The target was the single-stranded DNA-binding protein of Mycoplasma tauri, or possibly one domain of it. Proteins of this family coat exposed DNA strands during replication and repair.

Target sequence: MNKVLLVGWIASDIKLDKTKSNVKYARCSIALRKPGLNDYVDYISLVAWDKIAEYMQKNIKKGSLVSLEGALSTNQYKIDEKIVKQTNVVVKSINLLINNRSNDNPSVNDKNEFDLEQDIILIED

The starting design was a helical minibinder of 66 residues: SNELRAAEAELRRLGREMTAAAERGDYRAFDLLTQFFDVGKKHPELNRVAGRLFAPFEPAAYRNFQ

Modelled complex:
């Protein structure tokens, strides 16, 4: 059994892209606060496929609170002759709990943000 | 380092401001939260500080937004 249940805040922009086989996918991160004596934020990588990816890109924004069901997936990539291992949660279902409703201030510039996760996943069927 | 100290100061400022905005029901809280996450992602050494600063934001957001 491989089941993940998360409630947390979307912590990066949702970027819709395609694999070499023309399969749509989206990547982002989710922020989880771990309560305790030494509280901290945990950032977990998410990936979604096809219709779920489209739904997320259209309906879910950075700063949204979501609940999701998914599975752990570990991928291995060769980048600059180095082996890189990355674990993601593959989203199987997602619910928007709190929408990010800014006052339509477009000051956020996503093109200047460097996302360290986004170039690691090349997923082919 | 000076960069880490500046990042911690920015997290503390953003944390105070986003929580206060959420307590007022001011949707600018989410723009501040976005900036807070941007700083936190760049400085994993500060994840404990970020967690403590984030803790009061969550219940304020649950109460005041849908």
């Amino acid at each position: 059994m491989n089941k993940v249940l998360l409630v947390g805040w979307i912590a990066s922009d949702i970027k819709l892209d395609k694999t070499k086989s023309n399969v749509k996918y989206a990547r982002c991160s989710i922020a989880l606060r771990k309560p305790g004596l030494n509280d901290y934020v945990d950032y977990i990588s998410l990936v979604a496929w096809d219709k779920i990816a489209e739904y997320m890109q259209k309906n879910i924004k950075k700063g949204s609170l979501v609940s999701l069901e998914g599975a752990l997936s570990t991928n291995q990539y060769k980048i600059d002759e180095k082996i890189v291992k990355q674990t993601n949660v593959v989203v199987k279902s997602i619910n928007l709990l709190i929408n990010n409703r800014s006052n339509d201030n477009p000051s956020v510039n996503d093109k200047n943000e460097f996302d360290l996760e986004q170039d690691i996943i090349l997923i082919e069927d | 380092s000076n960069e880490l100290r500046a990042a911690e100061a920015e997290l503390r400022r953003l944390g105070r401001e986003m929580t206060a905005a959420a307590e007022r029901g001011d949707y600018r809280a989410f723009d501040l939260l976005t900036q807070f996450f941007d700083v936190g992602k760049k400085h994993p050494e500060l994840n404990r500080v970020a967690g403590r600063l984030f803790a009061p934001f969550e219940p304020a957001a649950y109460r005041n937004f849908q």

The site on the target combined strand residues, including W9, A31, R33, V41, Y43, L65 and I98, with loop residues such as A11, N38, K62, N100 and R101. The binder met it with its second and third helices. Each candidate was compared with the parent sequence, meaning the best design up to that point. All structures, and all judgments of whether binding rose, fell or held, were computed rather than measured.

## Candidate 1: F54→L

The binder's F54, in helix 3, packed against the target's W9, R33 and V41. The predicted effect of F54→L on binding was strongly unfavorable. The variant had no reliable bound structure, so its contacts could not be read. Leucine is hydrophobic too, but it probably lacked the broad, flat face needed to span these side chains.

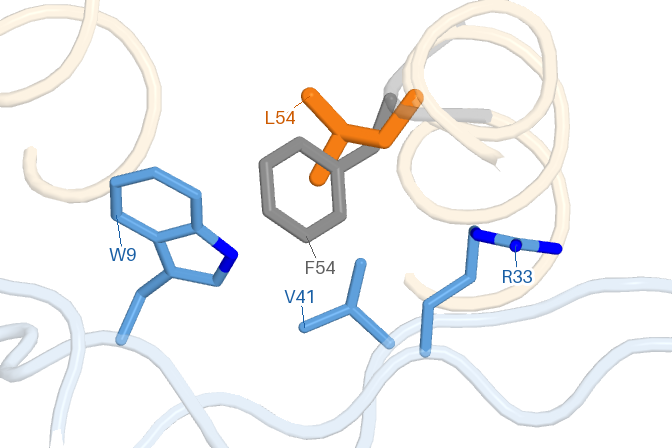
F54→L is laid onto the parent's pose near W9, R33 and V41, with the old side chain in gray, the new one in orange and target residues in blue. Only one of the repeated predictions is pictured each time, with dashes for its possible hydrogen bonds; the description keeps to bonds found in a majority of the models.

## Candidate 2: A55→G

Next along helix 3, A55 rested against the target's R33. For the A55→G variant, expected binding was much weaker than the parent's, and no dependable pose emerged. Glycine removes the methyl group and makes the backbone more flexible, so it may have cost both a contact and some helix stability.

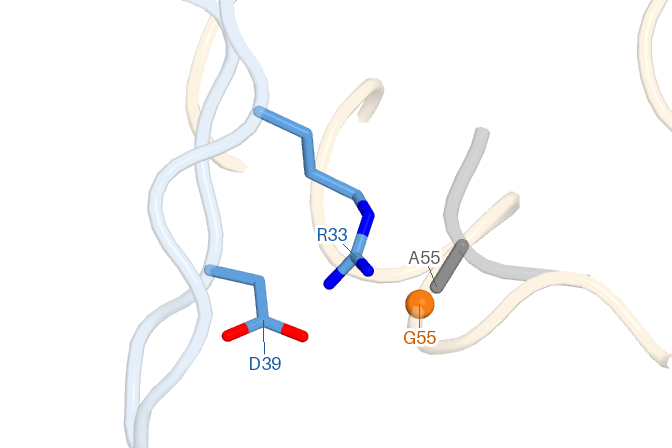
A55→G is placed on the parent's pose beside the target's R33 and D39.

## Candidate 3: H43→Y

H43 lay in the binder's loop between helices 2 and 3 and made no consistent contact with the target. In this binder, H43→Y sharply reduced predicted binding and left the placement uncertain. The contacts did not explain this, though a larger ring might have disturbed the turn between the helices.

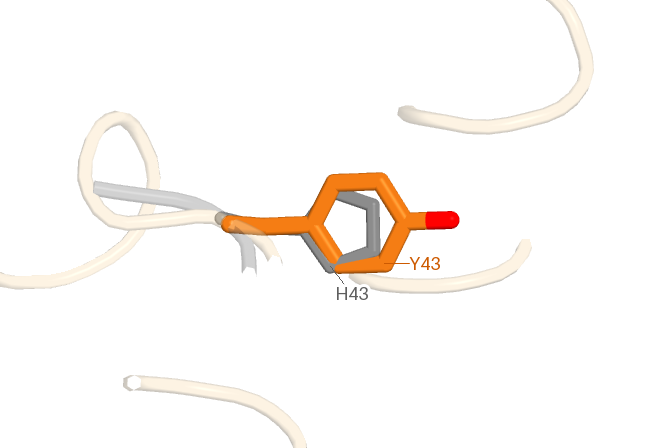
H43→Y is shown on the parent's pose, with no target residue near enough to draw.

## Candidate 4: F30→V

In helix 2, F30 lay against the target's I98 and N100. The mutation F30→V gave what was likely a far poorer binder than the parent, one that could not be docked with confidence. Valine probably fell short of the surface that the ring had covered, and its branching close to the backbone suits a helix less well.

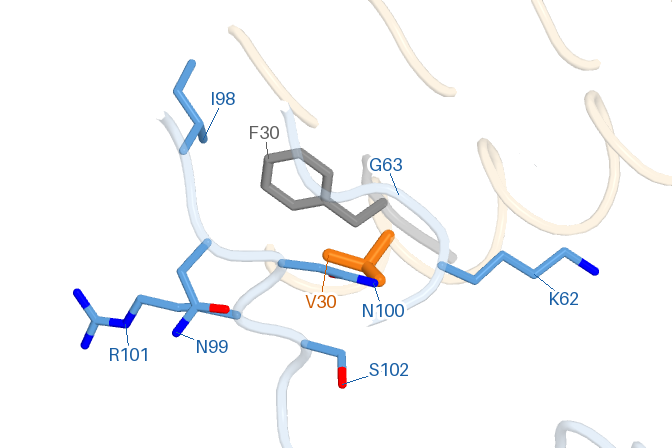
F30→V is overlaid on the parent's pose, near the target's K62, G63 and I98 through S102.

## Candidate 5: A50→V

A50, in helix 3, only grazed the target's V41. The computed effect of A50→V on binding was very unfavorable, and no trustworthy complex was obtained. A light contact need not mean spare room: the extra methyl groups may have crowded the interface or the binder's own helix packing.

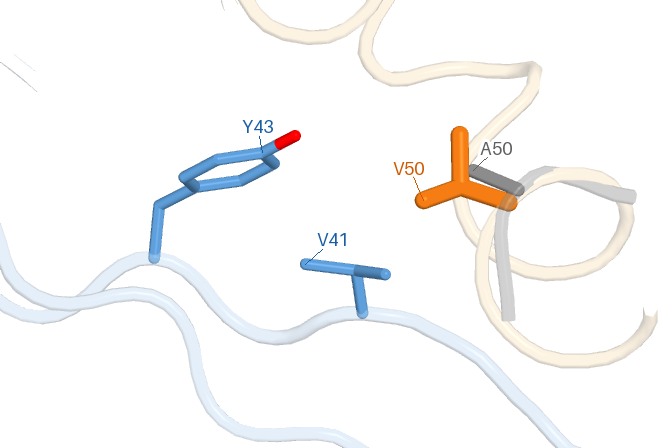
A50→V is laid onto the parent's pose next to the target's V41 and Y43.

## Candidate 6: N47→L

N47, early in helix 3, hydrogen-bonded to the backbone of the target's V41 through both its own backbone and its side chain. For N47→L, binding was expected to fall far below the parent's. The model settled on no clear pose. Leucine is about the size of asparagine but has no polar side-chain atoms, so it plausibly left a backbone group on the target's strand without a partner.

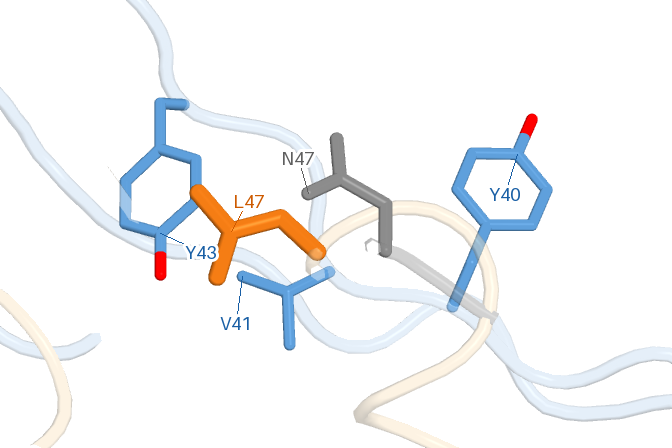
N47→L is placed on the parent's pose alongside the target's Y40, V41 and Y43.

## Candidate 7: F37→Y

The ring of F37, in helix 2, sat among the target's W9, A11, A31 and Y43. Here F37→Y greatly reduced modelled binding, and the resulting pose was too doubtful to interpret. Tyrosine adds only a hydroxyl, but in such a nonpolar recess that group probably found neither space nor a hydrogen-bond partner.

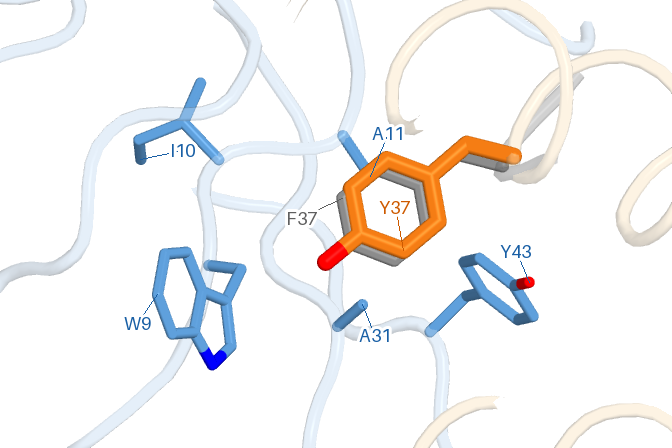
F37→Y is seen among the target's W9, I10, A11, A31 and Y43.

## Candidate 8: F57→Y

F57, in helix 3, packed on the target's W9. F57→Y was predicted to make a much poorer binder than the parent, again without a credible docked structure. The contact with W9 did not by itself explain the loss, although partly burying a hydroxyl could have been costly.

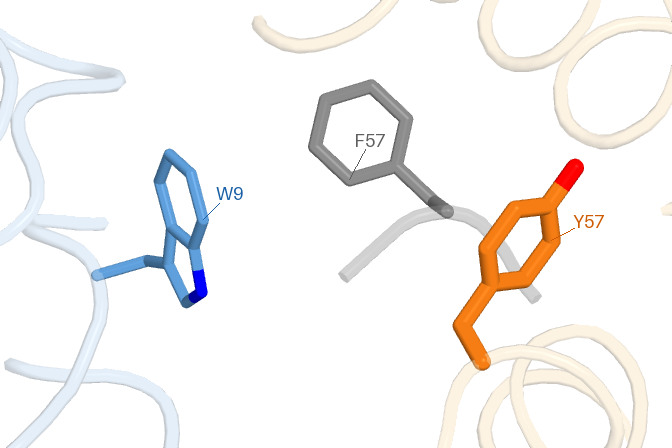
F57→Y is overlaid on the parent's pose beside the target's W9.

## Candidate 9: E58→Y

The binder's E58, also in helix 3, hydrogen-bonded to the target's W9, formed a salt bridge with R33 and packed against both. The predicted effect of E58→Y was heavily unfavorable, with no well-defined binding mode. A bulky, neutral ring cannot replace the charge pairing with arginine, and it probably disrupted the bond to W9 as well.

The repeated loss of a clear pose suggested that the starting interface was marginal, so the explanations for these candidates remained tentative.

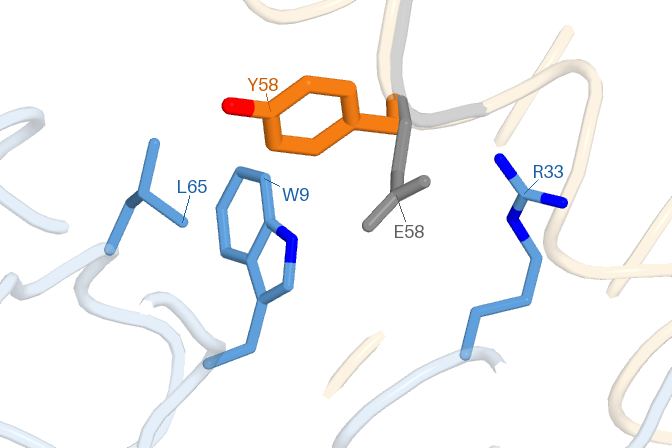
E58→Y is laid onto the parent's pose near the target's W9, R33 and L65.

## Candidate 10: P59→A

P59 sat within helix 3 and had no lasting contact with the target. For the P59→A variant, expected binding was much stronger than the parent's, and it became the new parent sequence.

A59 did not engage the target either. The new contacts appeared in helix 2, where the binder's L33 reached the target's G63, F37 reached I10, and K41 packed on A11. Proline lacks the amide hydrogen that a regular helix uses, whereas alanine is an excellent helix former. The mutation probably steadied helix 3 and let the whole binding face sit more closely.

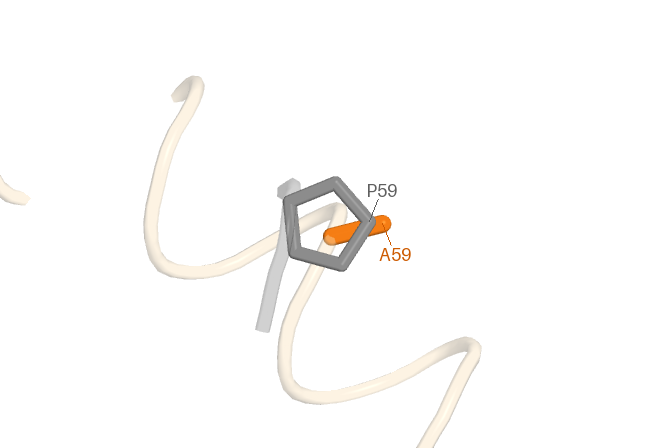
P59→A is shown in close-up, with no target residue within drawing range.

## Candidate 11: T34→N

T34, in helix 2, leaned on the target's K62. In this binder, T34→N left predicted binding essentially unchanged, and the parent was kept.

N34 still packed on K62 and added hydrogen bonds to the backbone of K62 and G63. Meanwhile, the contacts of F37 with I10 and of K41 with A11 were lost. The polar gain may simply have been offset by looser packing further along the helix.

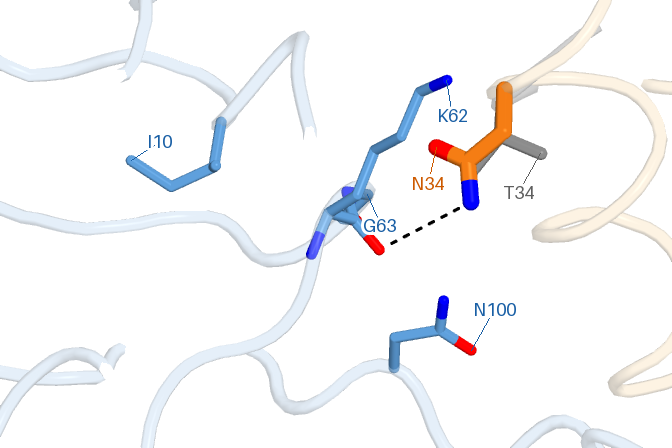
T34→N is drawn with the target's I10, K62, G63 and N100.

## Candidate 12: K41→M

The binder's K41, late in helix 2, hydrogen-bonded to the backbone of the target's A11 and packed on A11 and Y43. Its positive charge also lay close to that of the target's K62. K41→M gave what was likely a better binder than the parent, and it was carried forward together with P59→A.

M41 gave up the hydrogen bond, kept the packing on A11 and Y43, and also touched S29. Methionine preserves a long, flexible chain without the charge. Relief of the repulsion with K62, along with the added packing, probably outweighed the lost bond.

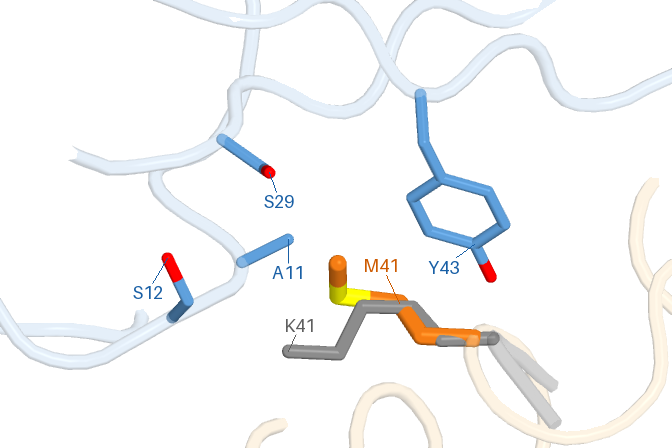
K41→M is shown against the target's A11, S12, S29 and Y43.

## Candidate 13: F65→D

F65, in the binder's C-terminal loop, covered the target's I98 in the current parent. The computed effect of F65→D on binding was strongly unfavorable, so phenylalanine stayed.

D65 held no stable contact with the target, and new packing between the binder's D31 and the target's S102 did not compensate. A short, charged side chain prefers water to an isoleucine surface, so the tail probably lost its hydrophobic anchor.

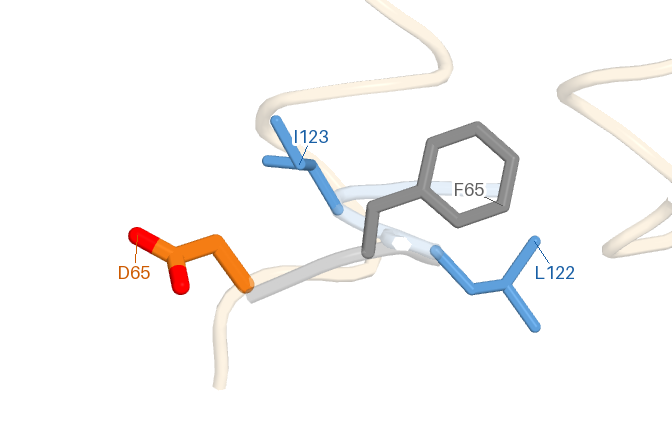
F65→D is shown with the old binder laid onto the new pose and the target's L122 and I123 drawn.

## Candidate 14: T34→S

This mutation returned to T34 and its packing against the target's K62. For T34→S, binding was expected to be weaker than the parent's, and the change was dropped.

S34 packed on K62 and hydrogen-bonded to it, while the binder's F37 picked up a contact with Y43. These contacts did not account for the decline. Since asparagine was tolerated and serine was not, the position may need some bulk, and in neither case did added hydrogen bonding bring a predicted gain.

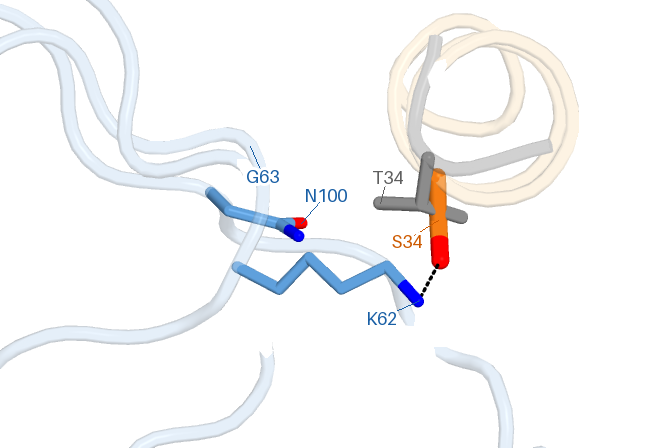
T34→S is seen beside the target's K62, G63 and N100.

## Candidate 15: F30→T

F30 still packed on the target's I98 and N100. In this binder, F30→T severely reduced predicted binding and was not kept.

T30 merely brushed G63 and N100. Elsewhere, the binder's D31 lost its hydrogen bond to S102, L33 lost G63, and Y62 lost I98. Threonine and valine have much the same short, branched shape, and both fared badly. That suggested that the loss of the large ring mattered more than polarity, and that F30 supported the contacts around it.

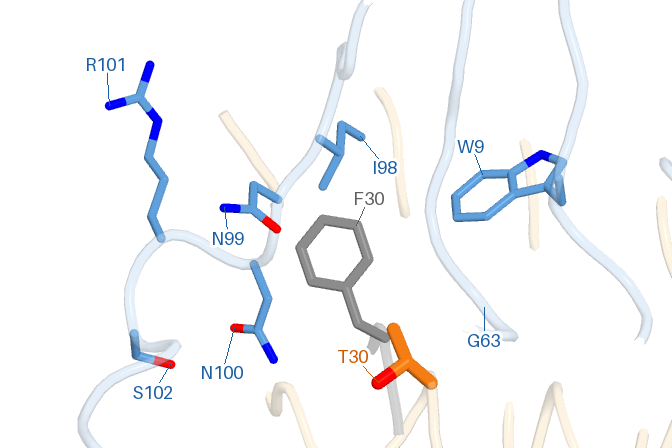
F30→T is drawn with the target's W9, G63 and I98 through S102.

## Candidate 16: Y62→F

Y62, late in helix 3, lay on the target's L65 and I98. With Y62→F, the binder was likely on par with the parent, which remained in place.

F62 kept both contacts, although the binder's F65 slipped away from I98. The ring seemed to do the useful work on this hydrophobic patch, with the hydroxyl adding little.

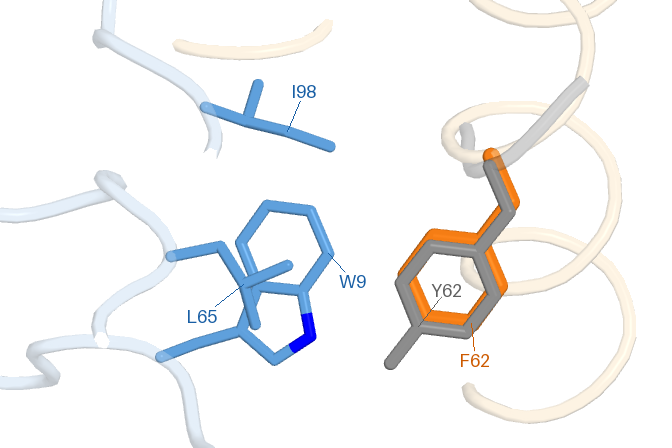
Y62→F is shown near the target's W9, L65 and I98.

## Candidate 17: A61→V

A61, in helix 3, packed against the target's W9. The predicted effect of A61→V on binding was unfavorable, and alanine was retained.

V61 still touched W9, and the binder's F30 now did too. However, Y62 and F65 both lost I98, and Y27 lost its hydrogen bond to the target's R101. The larger side chain probably acted as a wedge, shifting the binder away from that end of the site.

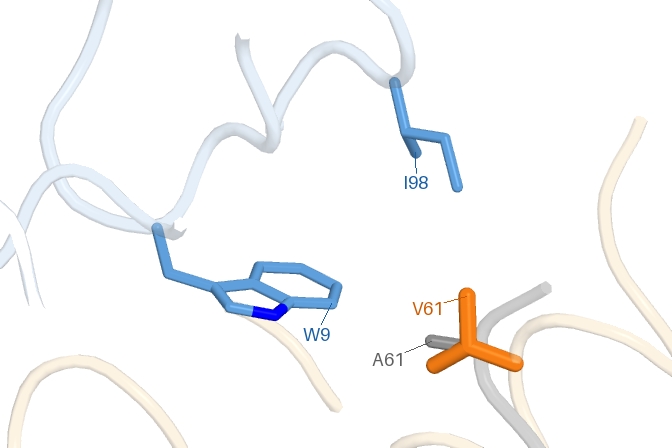
A61→V is drawn with the target's W9 and I98.

## The final design

The best design overall carried P59→A and K41→M. It was predicted to bind far better than the starting design, and its interface was modelled with confidence.

Final sequence: SNELRAAEAELRRLGREMTAAAERGDYRAFDLLTQFFDVGMKHPELNRVAGRLFAPFEAAAYRNFQ

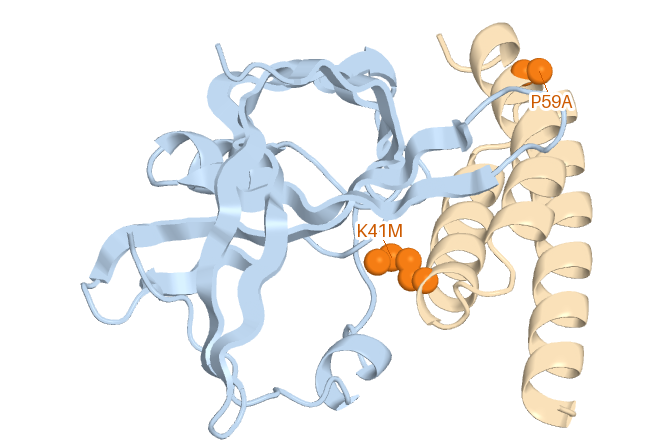
The whole final complex shows the target in pale blue, the binder in pale orange and the side chains that differ from the start as orange spheres.

## What this target wanted from a binder

The predictions favored a closely fitted, largely nonpolar face around the target's W9. Phenylalanine was preferred at binder positions 37, 54 and 57, and alanine at the close contacts 50, 55 and 61. A second patch, around the target's I98, favored large rings: F30, F65, and either tyrosine or phenylalanine at 62.

Polar residues were favored where they had specific partners, as N47 did in the backbone of the target's V41, and E58 in W9 and R33. The binder's D38, Y27 and D31 also paired with the target's K62, R101 and S102, respectively, but were never varied. Position 34 accepted threonine or asparagine, and position 41 did better with neutral methionine than with lysine near the target's K62.

The predictions argued against adding hydroxyls at 37 or 57, shrinking the large rings, enlarging the close-packed alanines, and putting serine at 34 or a negative charge at 65. They also disfavored glycine at 55 and, away from the interface, tyrosine at 43 and proline at 59. The largest predicted gain came from replacing that proline, at a position with no steady contact with the target.